# A nanobody on intraflagellar transport protein 80

The surface this nanobody covered on intraflagellar transport protein 80 homolog was a patch of strands rich in aliphatic and aromatic side chains, bordered by more polar loops. Nothing was tested at the bench: the structures and all effects on binding were model predictions.

Target sequence: MLRSTLAQQGTPVYSVAWGPDSEKVLYTSGKQLIIKPLQPNAKVLQWKAHDGVILKVDWNSVNDLILSAGEDCKYKVWDSYGRLLYSSQPHEYPVTSVAWALDGELFAVGS

Starting nanobody: QVQLQESGGGLVQAGGSLRLSCAASGTIFSTATAGWYRQAPGKERELVAGITGTGRTNYADSVKGRFTISRDNAKNTVYLQMNSLKPEDTAVYYCAVRIFRGSSGNPFSTYWGQGTQVTVSS

Structure prediction before any mutation:
């Protein structure tokens, strides 16, 4: 479970997602994505993912890939190590919603 | 372009072991999902084992505990270690590599090897 006390009055979390087997939590912090393992001594992964505030994430347990979208009007796809696999061309408006199909074969985006 | 070359197939006695290898050429193997599929005569091709770019694995129920998929990104190679082989494992085994391309209508491209025959005698 993501603990609210970990935020310490910081940047709002707009979106959260579980990783495969519920072992890690992905969440947003401004322009950054954070993957926090539930295991107490495991390393937190954090990186700047967008050039604007990130509004939505989704982490599919079948393909183990992360979608992110936000105010830079783009959606992006990452692996669970934070490596960028795809960055969309800018949309006309912020991308506010992303979701994988359950089987991880397709995804949807919305503005 | 991704090209795949399988090796390691052959004839083996029931209870024996084989190790299949699939060497990939191309620039993006380390982030790709790879897998082994098999097709016996008169049957549909089925997934045997898969491994993601970050090393997460999955297996068909029929091979769990007997087969192990692994990858060596330095060699651009994926392996299938097949232990405790049974006659029903007889099939052509295909290596596949799947790459995210981001296209709206078809976000993944899959590349296939030519296949390698595995025959398990009783």
């Amino acid at each position: 479970m993501l603990r609210s006390t970990l935020a310490q009055q910081g940047t709002p979390v707009y979106s959260v997602a579980w990783g495969p087997d519920s072992e890690k939590v992905l969440y947003t912090s401004g322009k950054q994505l954070i993957i926090k393992p539930l295991q107490p001594n495991a390393k937190v992964l954090q990186w700047k993912a967008h050039d604007g505030v990130i509004l939505k994430v989704d982490w599919n347990s079948v393909n183990d890939l992360i979608l992110s979208a936000g105010e830079d009007c783009k959606y992006k796809v990452w692996d669970s190590y934070g490596r960028l696999l795809y960055s969309s061309q800018p949309h006309e408006y912020p991308v506010t919603s992303v979701a994988w199909a359950l089987d991880g074969e397709l995804f949807a985006v919305g503005s | 372009q991704v090209q795949l070359q399988e090796s390691g197939g052959g004839l083996v006695q029931a209870g024996g072991s084989l190790r299949l290898s699939c060497a990939a050429s191309g620039t993006i193997f380390s982030t790709a999902t790879a897998g082994w599929y098999r097709q016996a005569p008169g049957k549909e091709r089925e997934l045997v084992a898969g491994i993601t770019g970050t090393g997460r694995t999955n297996y068909a129920d029929s091979v769990k505990g007997r087969f192990t998929i692994s990858r060596d990104n330095a060699k651009n190679t994926v392996y299938l270690q097949m232990n405790s082989l049974k006659p029903e494992d007889t099939a052509v085994y295909y290596c596949a590599v799947r790459i995210f391309r981001g296209s709206s209508g078809n976000p993944f491209s899959t590349y296939w090897g030519q296949g390698t025959q595995v025959t398990v005698s009783s």

Residues are numbered sequentially along each chain, without an antibody scheme. Each round mutated the baseline, meaning the best design so far, and was compared with it.

## CDR3 and the hydrophobic strands

Once F100G/G102R was made in round 1, the predicted interaction was badly undermined. Binder F100 had rested against target V77, Y86, W100 and F107, while G102 only grazed the surface. The variant had no reliable placement. Glycine may have emptied a hydrophobic contact, or arginine crowded the loop.

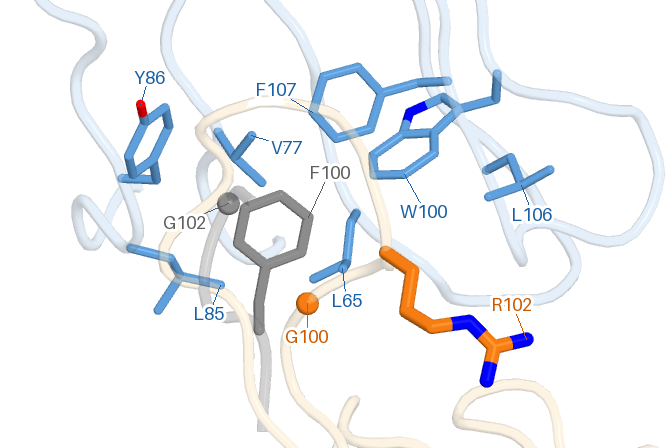
F100G/G102R near target V77, Y86, W100 and F107, with old side chains gray, new ones orange and target residues blue. These views use one predicted model apiece and draw its polar contacts as dashes; some don't hold up in repeat predictions, and the text doesn't count them.

Computationally, the binder carrying F100T/R101V/G105M/P107Y in round 2 bound far worse than the baseline. It gave up F100 and also P107, which had lain against target L106 and F107. Replacing both rings may have reshaped CDR3, though the new contacts could not be established.

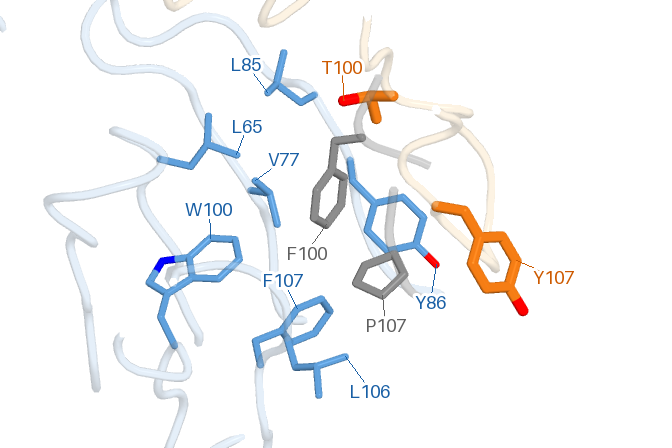
F100T and P107Y, overlaid on the baseline pose, near target V77, Y86, L106 and F107.

## CDR1, CDR2 and the polar loops

With S30L/T54M present in round 3, the modelled hold loosened sharply, leaving no dependable pose. Binder S30 had made a backbone hydrogen bond to target R83, and T54 had hydrogen-bonded to target D64 and S80. Methionine lacks threonine's hydroxyl and probably suited that polar niche poorly.

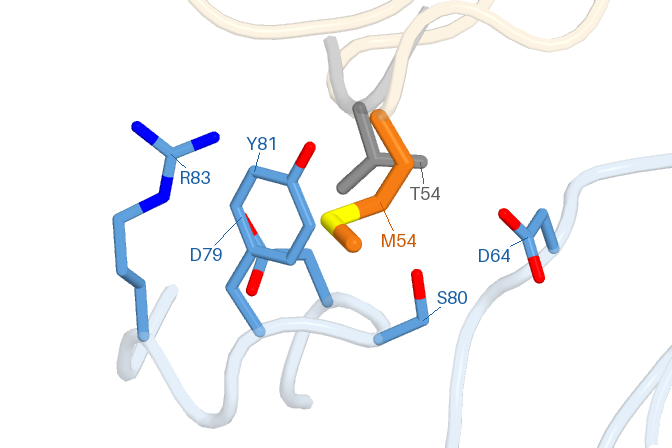
T54M, overlaid on the baseline pose, near target D64, D79, S80 and Y81.

Once round 4 introduced G53R/R56E/G105K/F108W, the predicted interaction weakened greatly and the binder's position became uncertain. Binder G53 had made a backbone hydrogen bond to target R83, R56 had leaned on target P20, and F108 on target L65 and E105. Added bulk or rearranged charges could have been responsible.

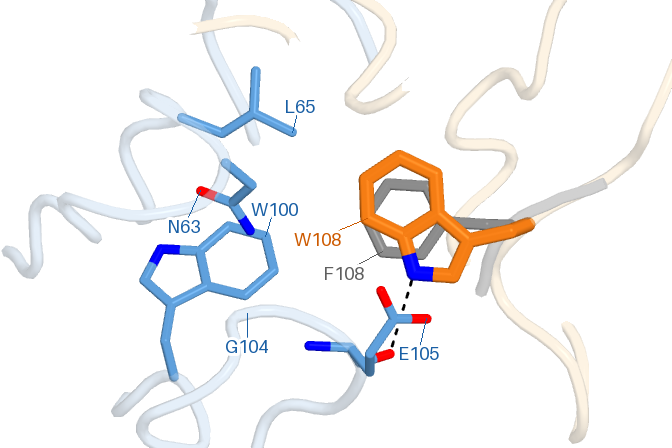
F108W near target L65, W100 and E105.

## Around target L65 and E105

In round 5, R98N/G102F/F108N was computed to bind much less favorably, with no trustworthy pose. Binder R98 had formed a salt bridge with target E105, which neutral asparagine cannot do. The same variant traded the F108 ring for a small polar group, so the causes were entangled.

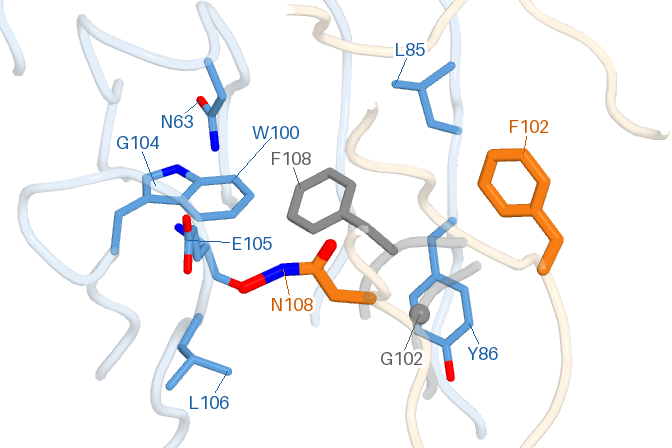
F108N and G102F near target Y86, W100, E105 and L106.

With S30T/F108H in round 6, the predicted grip slackened severely, and the model could not settle on a placement. Threonine only adds a methyl group to serine. Histidine keeps a ring but is more polar than phenylalanine, possibly a poor match for target L65.

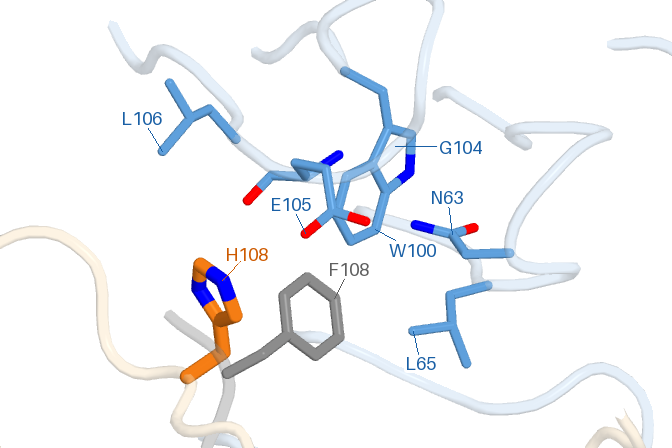
F108H near target L65, W100 and E105.

## The patch around target V77

Once S30T/F100I was made in round 7, the predicted interaction strengthened, and this became the baseline. Binder I100 kept contact with target V77 and Y86 and reached L85, giving up W100 and F107. A branched aliphatic side chain plausibly fitted well beside valine and leucine. Binder T30 only brushed target R83, without the earlier hydrogen bond. Since S30T was tolerated here, F108H looked the likelier problem in round 6.

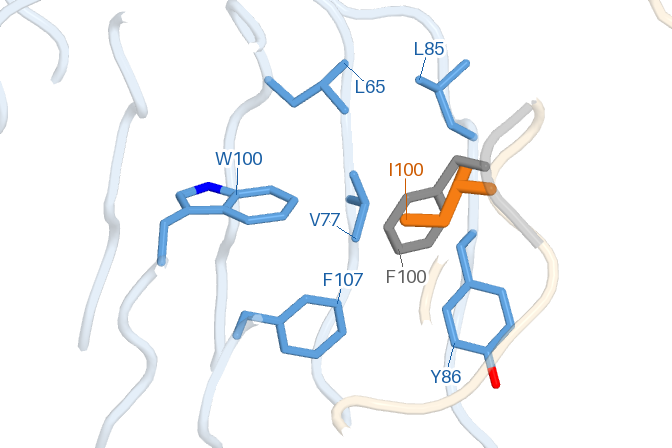
F100I near target V77, L85, Y86, W100 and F107.

## CDR2 beside target N63 and D64

Computationally, T52P/R56L/S103Y in round 8 bound far worse than the new baseline and could not be placed reliably. Binder R56 had been packing against target P20 and D64 and pairing with D21, while T52 and S103 made only glancing contacts. Leucine could not keep the salt bridge, but that alone did not establish the cause.

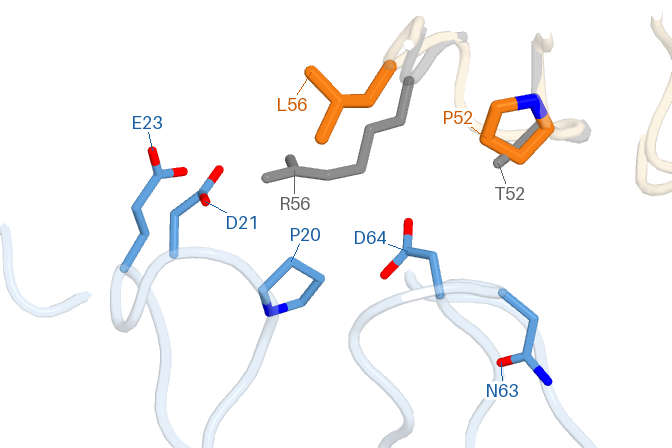
R56L and T52P, overlaid on the baseline pose, near target P20, D21, N63 and D64.

With T30S/T52P in round 9, the modelled hold was much looser and the pose unresolved. Binder T30 had only skimmed target R83, and T52 target N63 and D64. Such light contacts did not explain the loss.

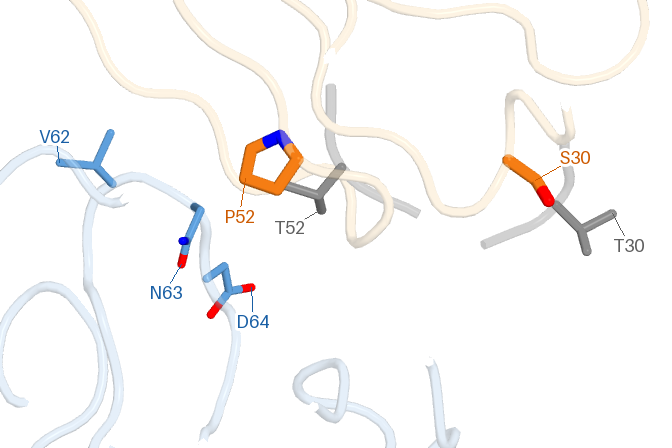
T52P and T30S, with target V62, N63 and D64.

## The flanks of CDR3

Once T30S/R98K/R101I/S103Y was made in round 10, the predicted interaction improved, and all four mutations were carried forward. Binder K98 kept the salt bridge to target E105. S30 and I101 remained peripheral, and Y103 added a faint contact with target Y86 to those with Y75 and F107. The contacts changed too little to explain the gain.

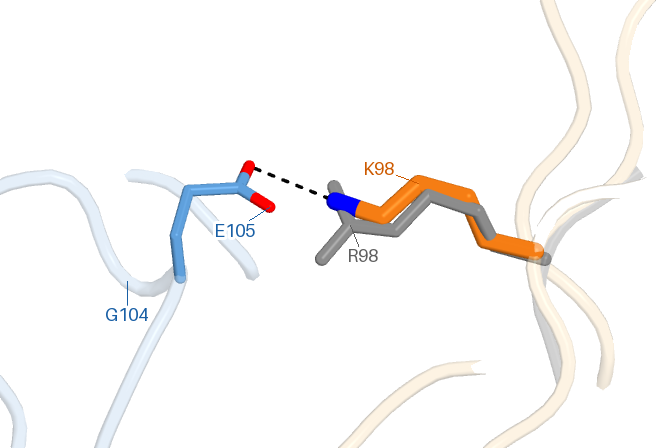
R98K near target G104 and E105.

## The CDR2 turn and its neighbors

In round 11, T52H/G53W was calculated to bind far less favorably, without a credible pose. Binder T52 had sat lightly by target N63 and D64, and G53 had made its backbone hydrogen bond to target R83. Two bulky rings may have overfilled this turn.

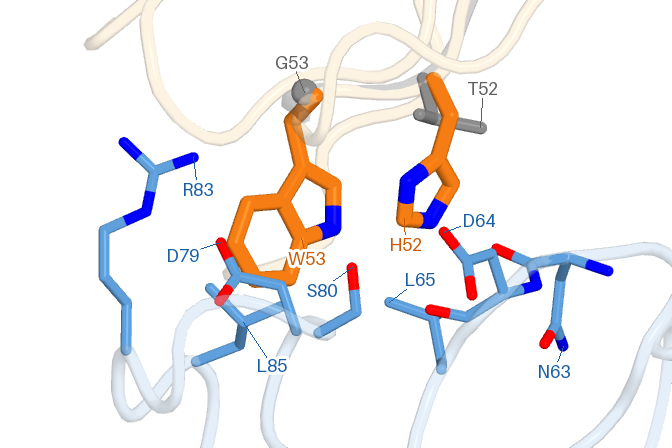
G53W and T52H, overlaid on the baseline pose, near target N63, D64 and R83.

With T54N/K98I/S104R in round 12, the predicted hold weakened drastically, and no new contacts could be assigned. Isoleucine removed the charge facing target E105, and asparagine altered the shape of the hydrogen-bonding group beside target D64 and S80. Binder S104 had also lain against target F107, backbone bonded to backbone, where arginine may have been too large.

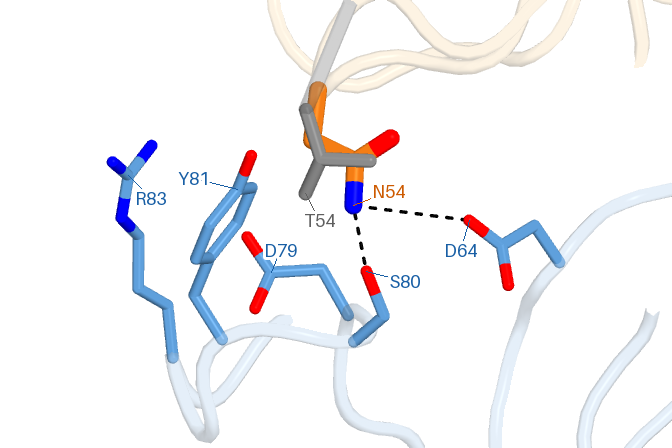
T54N near target D64, D79, S80 and Y81.

Once round 13 brought in T54K/R56K/I100F/G102Y, the modelled interaction suffered heavily and the placement became doubtful. The mutations disturbed binder T54's hydrogen bonds, R56's salt bridges to target D21 and D64, and I100's packing. Binder G102 had made a backbone hydrogen bond to target Y75, perhaps a close approach that large side chains hindered.

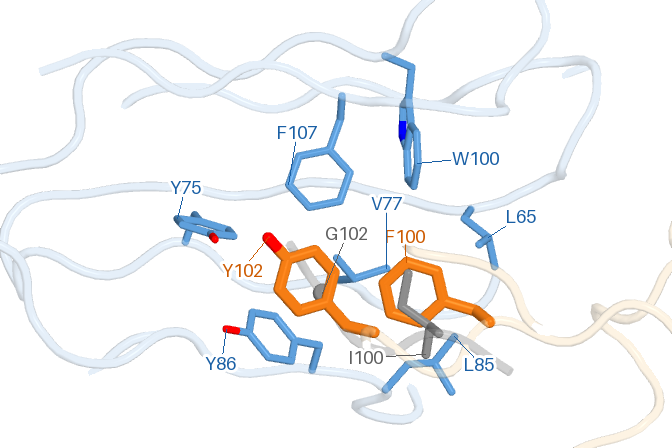
I100F and G102Y near target Y75, V77, L85 and Y86.

## The rim from target P20 to D64

Computationally, I28D/T52P/R56V in round 14 bound better than the baseline and replaced it. Binder P52 sat snugly against target N63 and D64, and V56 kept the packing on target P20 and D64 without arginine's salt bridges. The backbone hydrogen bond to target R83 passed from binder G53 to S30, while D28 made no lasting contact. T52P had featured in two losing rounds, so its value apparently depended on its neighbors, perhaps the compact valine.

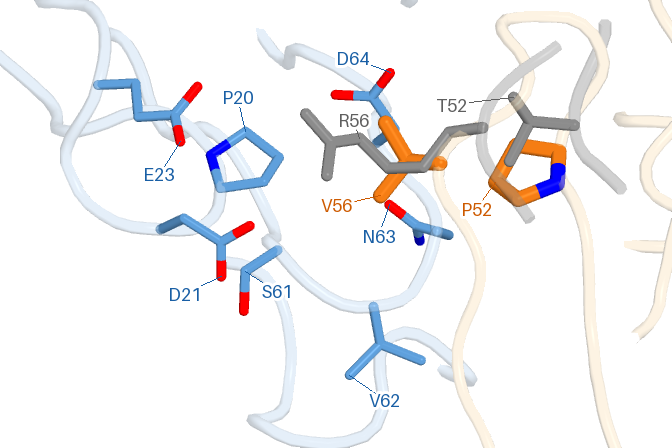
R56V and T52P near target P20, D21, N63 and D64.

With T31S/P52T/K98R/I101R in round 15, the predicted hold loosened greatly. Binder S31 merely grazed target L85, where T31 had packed. T52 touched target N63 and D64 only lightly, and V56 lost D64. R98 kept its salt bridge, R101 stayed peripheral, and G53 regained its bond to target R83. Lost packing was the likeliest explanation.

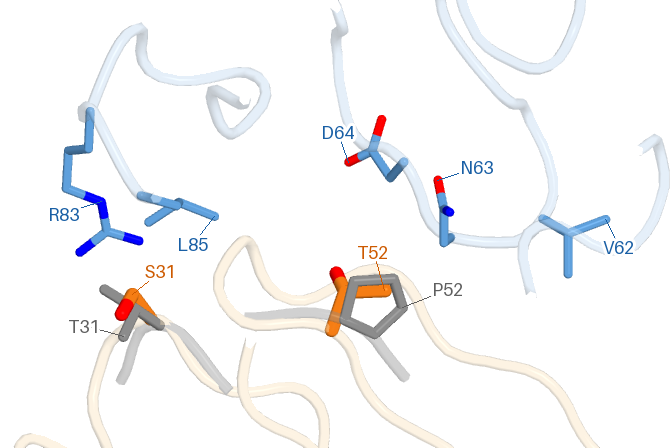
P52T and T31S near target N63, D64, R83 and L85.

## Target V62 and the hydrophobic center

Once N58K/I100D/F108R was made in round 16, the predicted interaction deteriorated steeply, with no convincing pose. Binder N58 had hydrogen-bonded to the backbone of target V62. Charges also replaced I100, beside target V77 and L85, and F108, beside target L65 and W100. Burying them would probably have been costly.

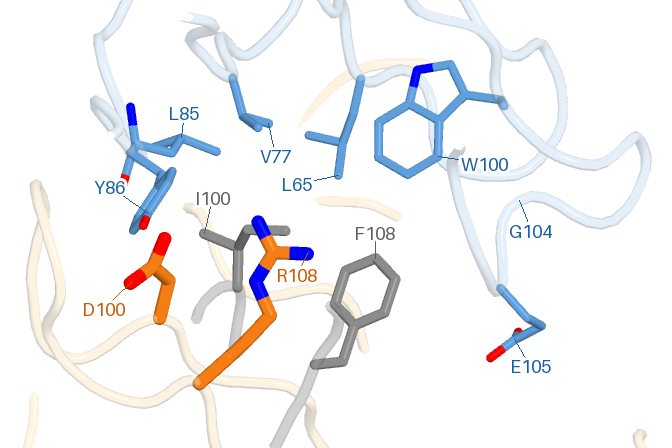
F108R and I100D, overlaid on the baseline pose, near target L65, V77, L85 and W100.

## What the target wants

The best design came from round 14 and carried I28D/T52P/R56V/R98K/F100I/R101I/S103Y. It was predicted to bind far better than the start, with moderate confidence in its interface.

Final nanobody: QVQLQESGGGLVQAGGSLRLSCAASGTDFSTATAGWYRQAPGKERELVAGIPGTGVTNYADSVKGRFTISRDNAKNTVYLQMNSLKPEDTAVYYCAVKIIIGYSGNPFSTYWGQGTQVTVSS

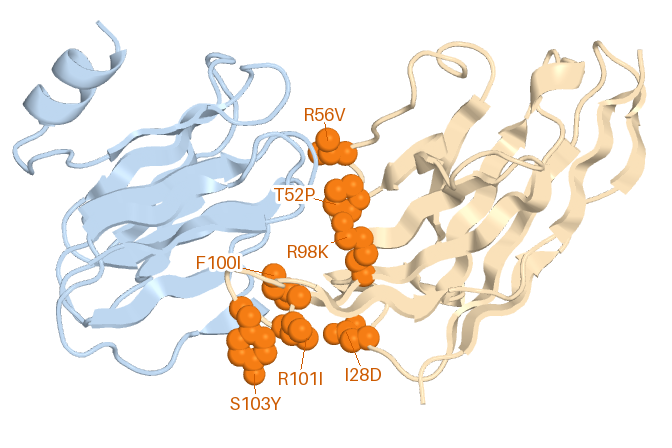
The final complex, with the target pale blue, the binder pale orange and side chains that differ from the start as orange spheres.

Mutations always came in groups, so individual preferences remain inferences. In CDR3, the predictions favor isoleucine at binder position 100 against target V77 and L85, phenylalanine at 108 against target L65 and W100, and a positive charge at 98 for target E105. Binder G102 and S104 supplied backbone hydrogen bonds to target Y75 and F107, with P107 packed alongside.

In CDR2, they favor binder T54 for hydrogen bonding to target D64, P52 together with V56 for compact packing nearby, and N58 for the backbone of target V62. In CDR1, binder T31 covered target L85 and S30 bonded to target R83.

The predictions argue against bulky residues at binder positions 53 and 102, polar or charged ones at 100 and 108, replacing T54, and losing the charge at 98.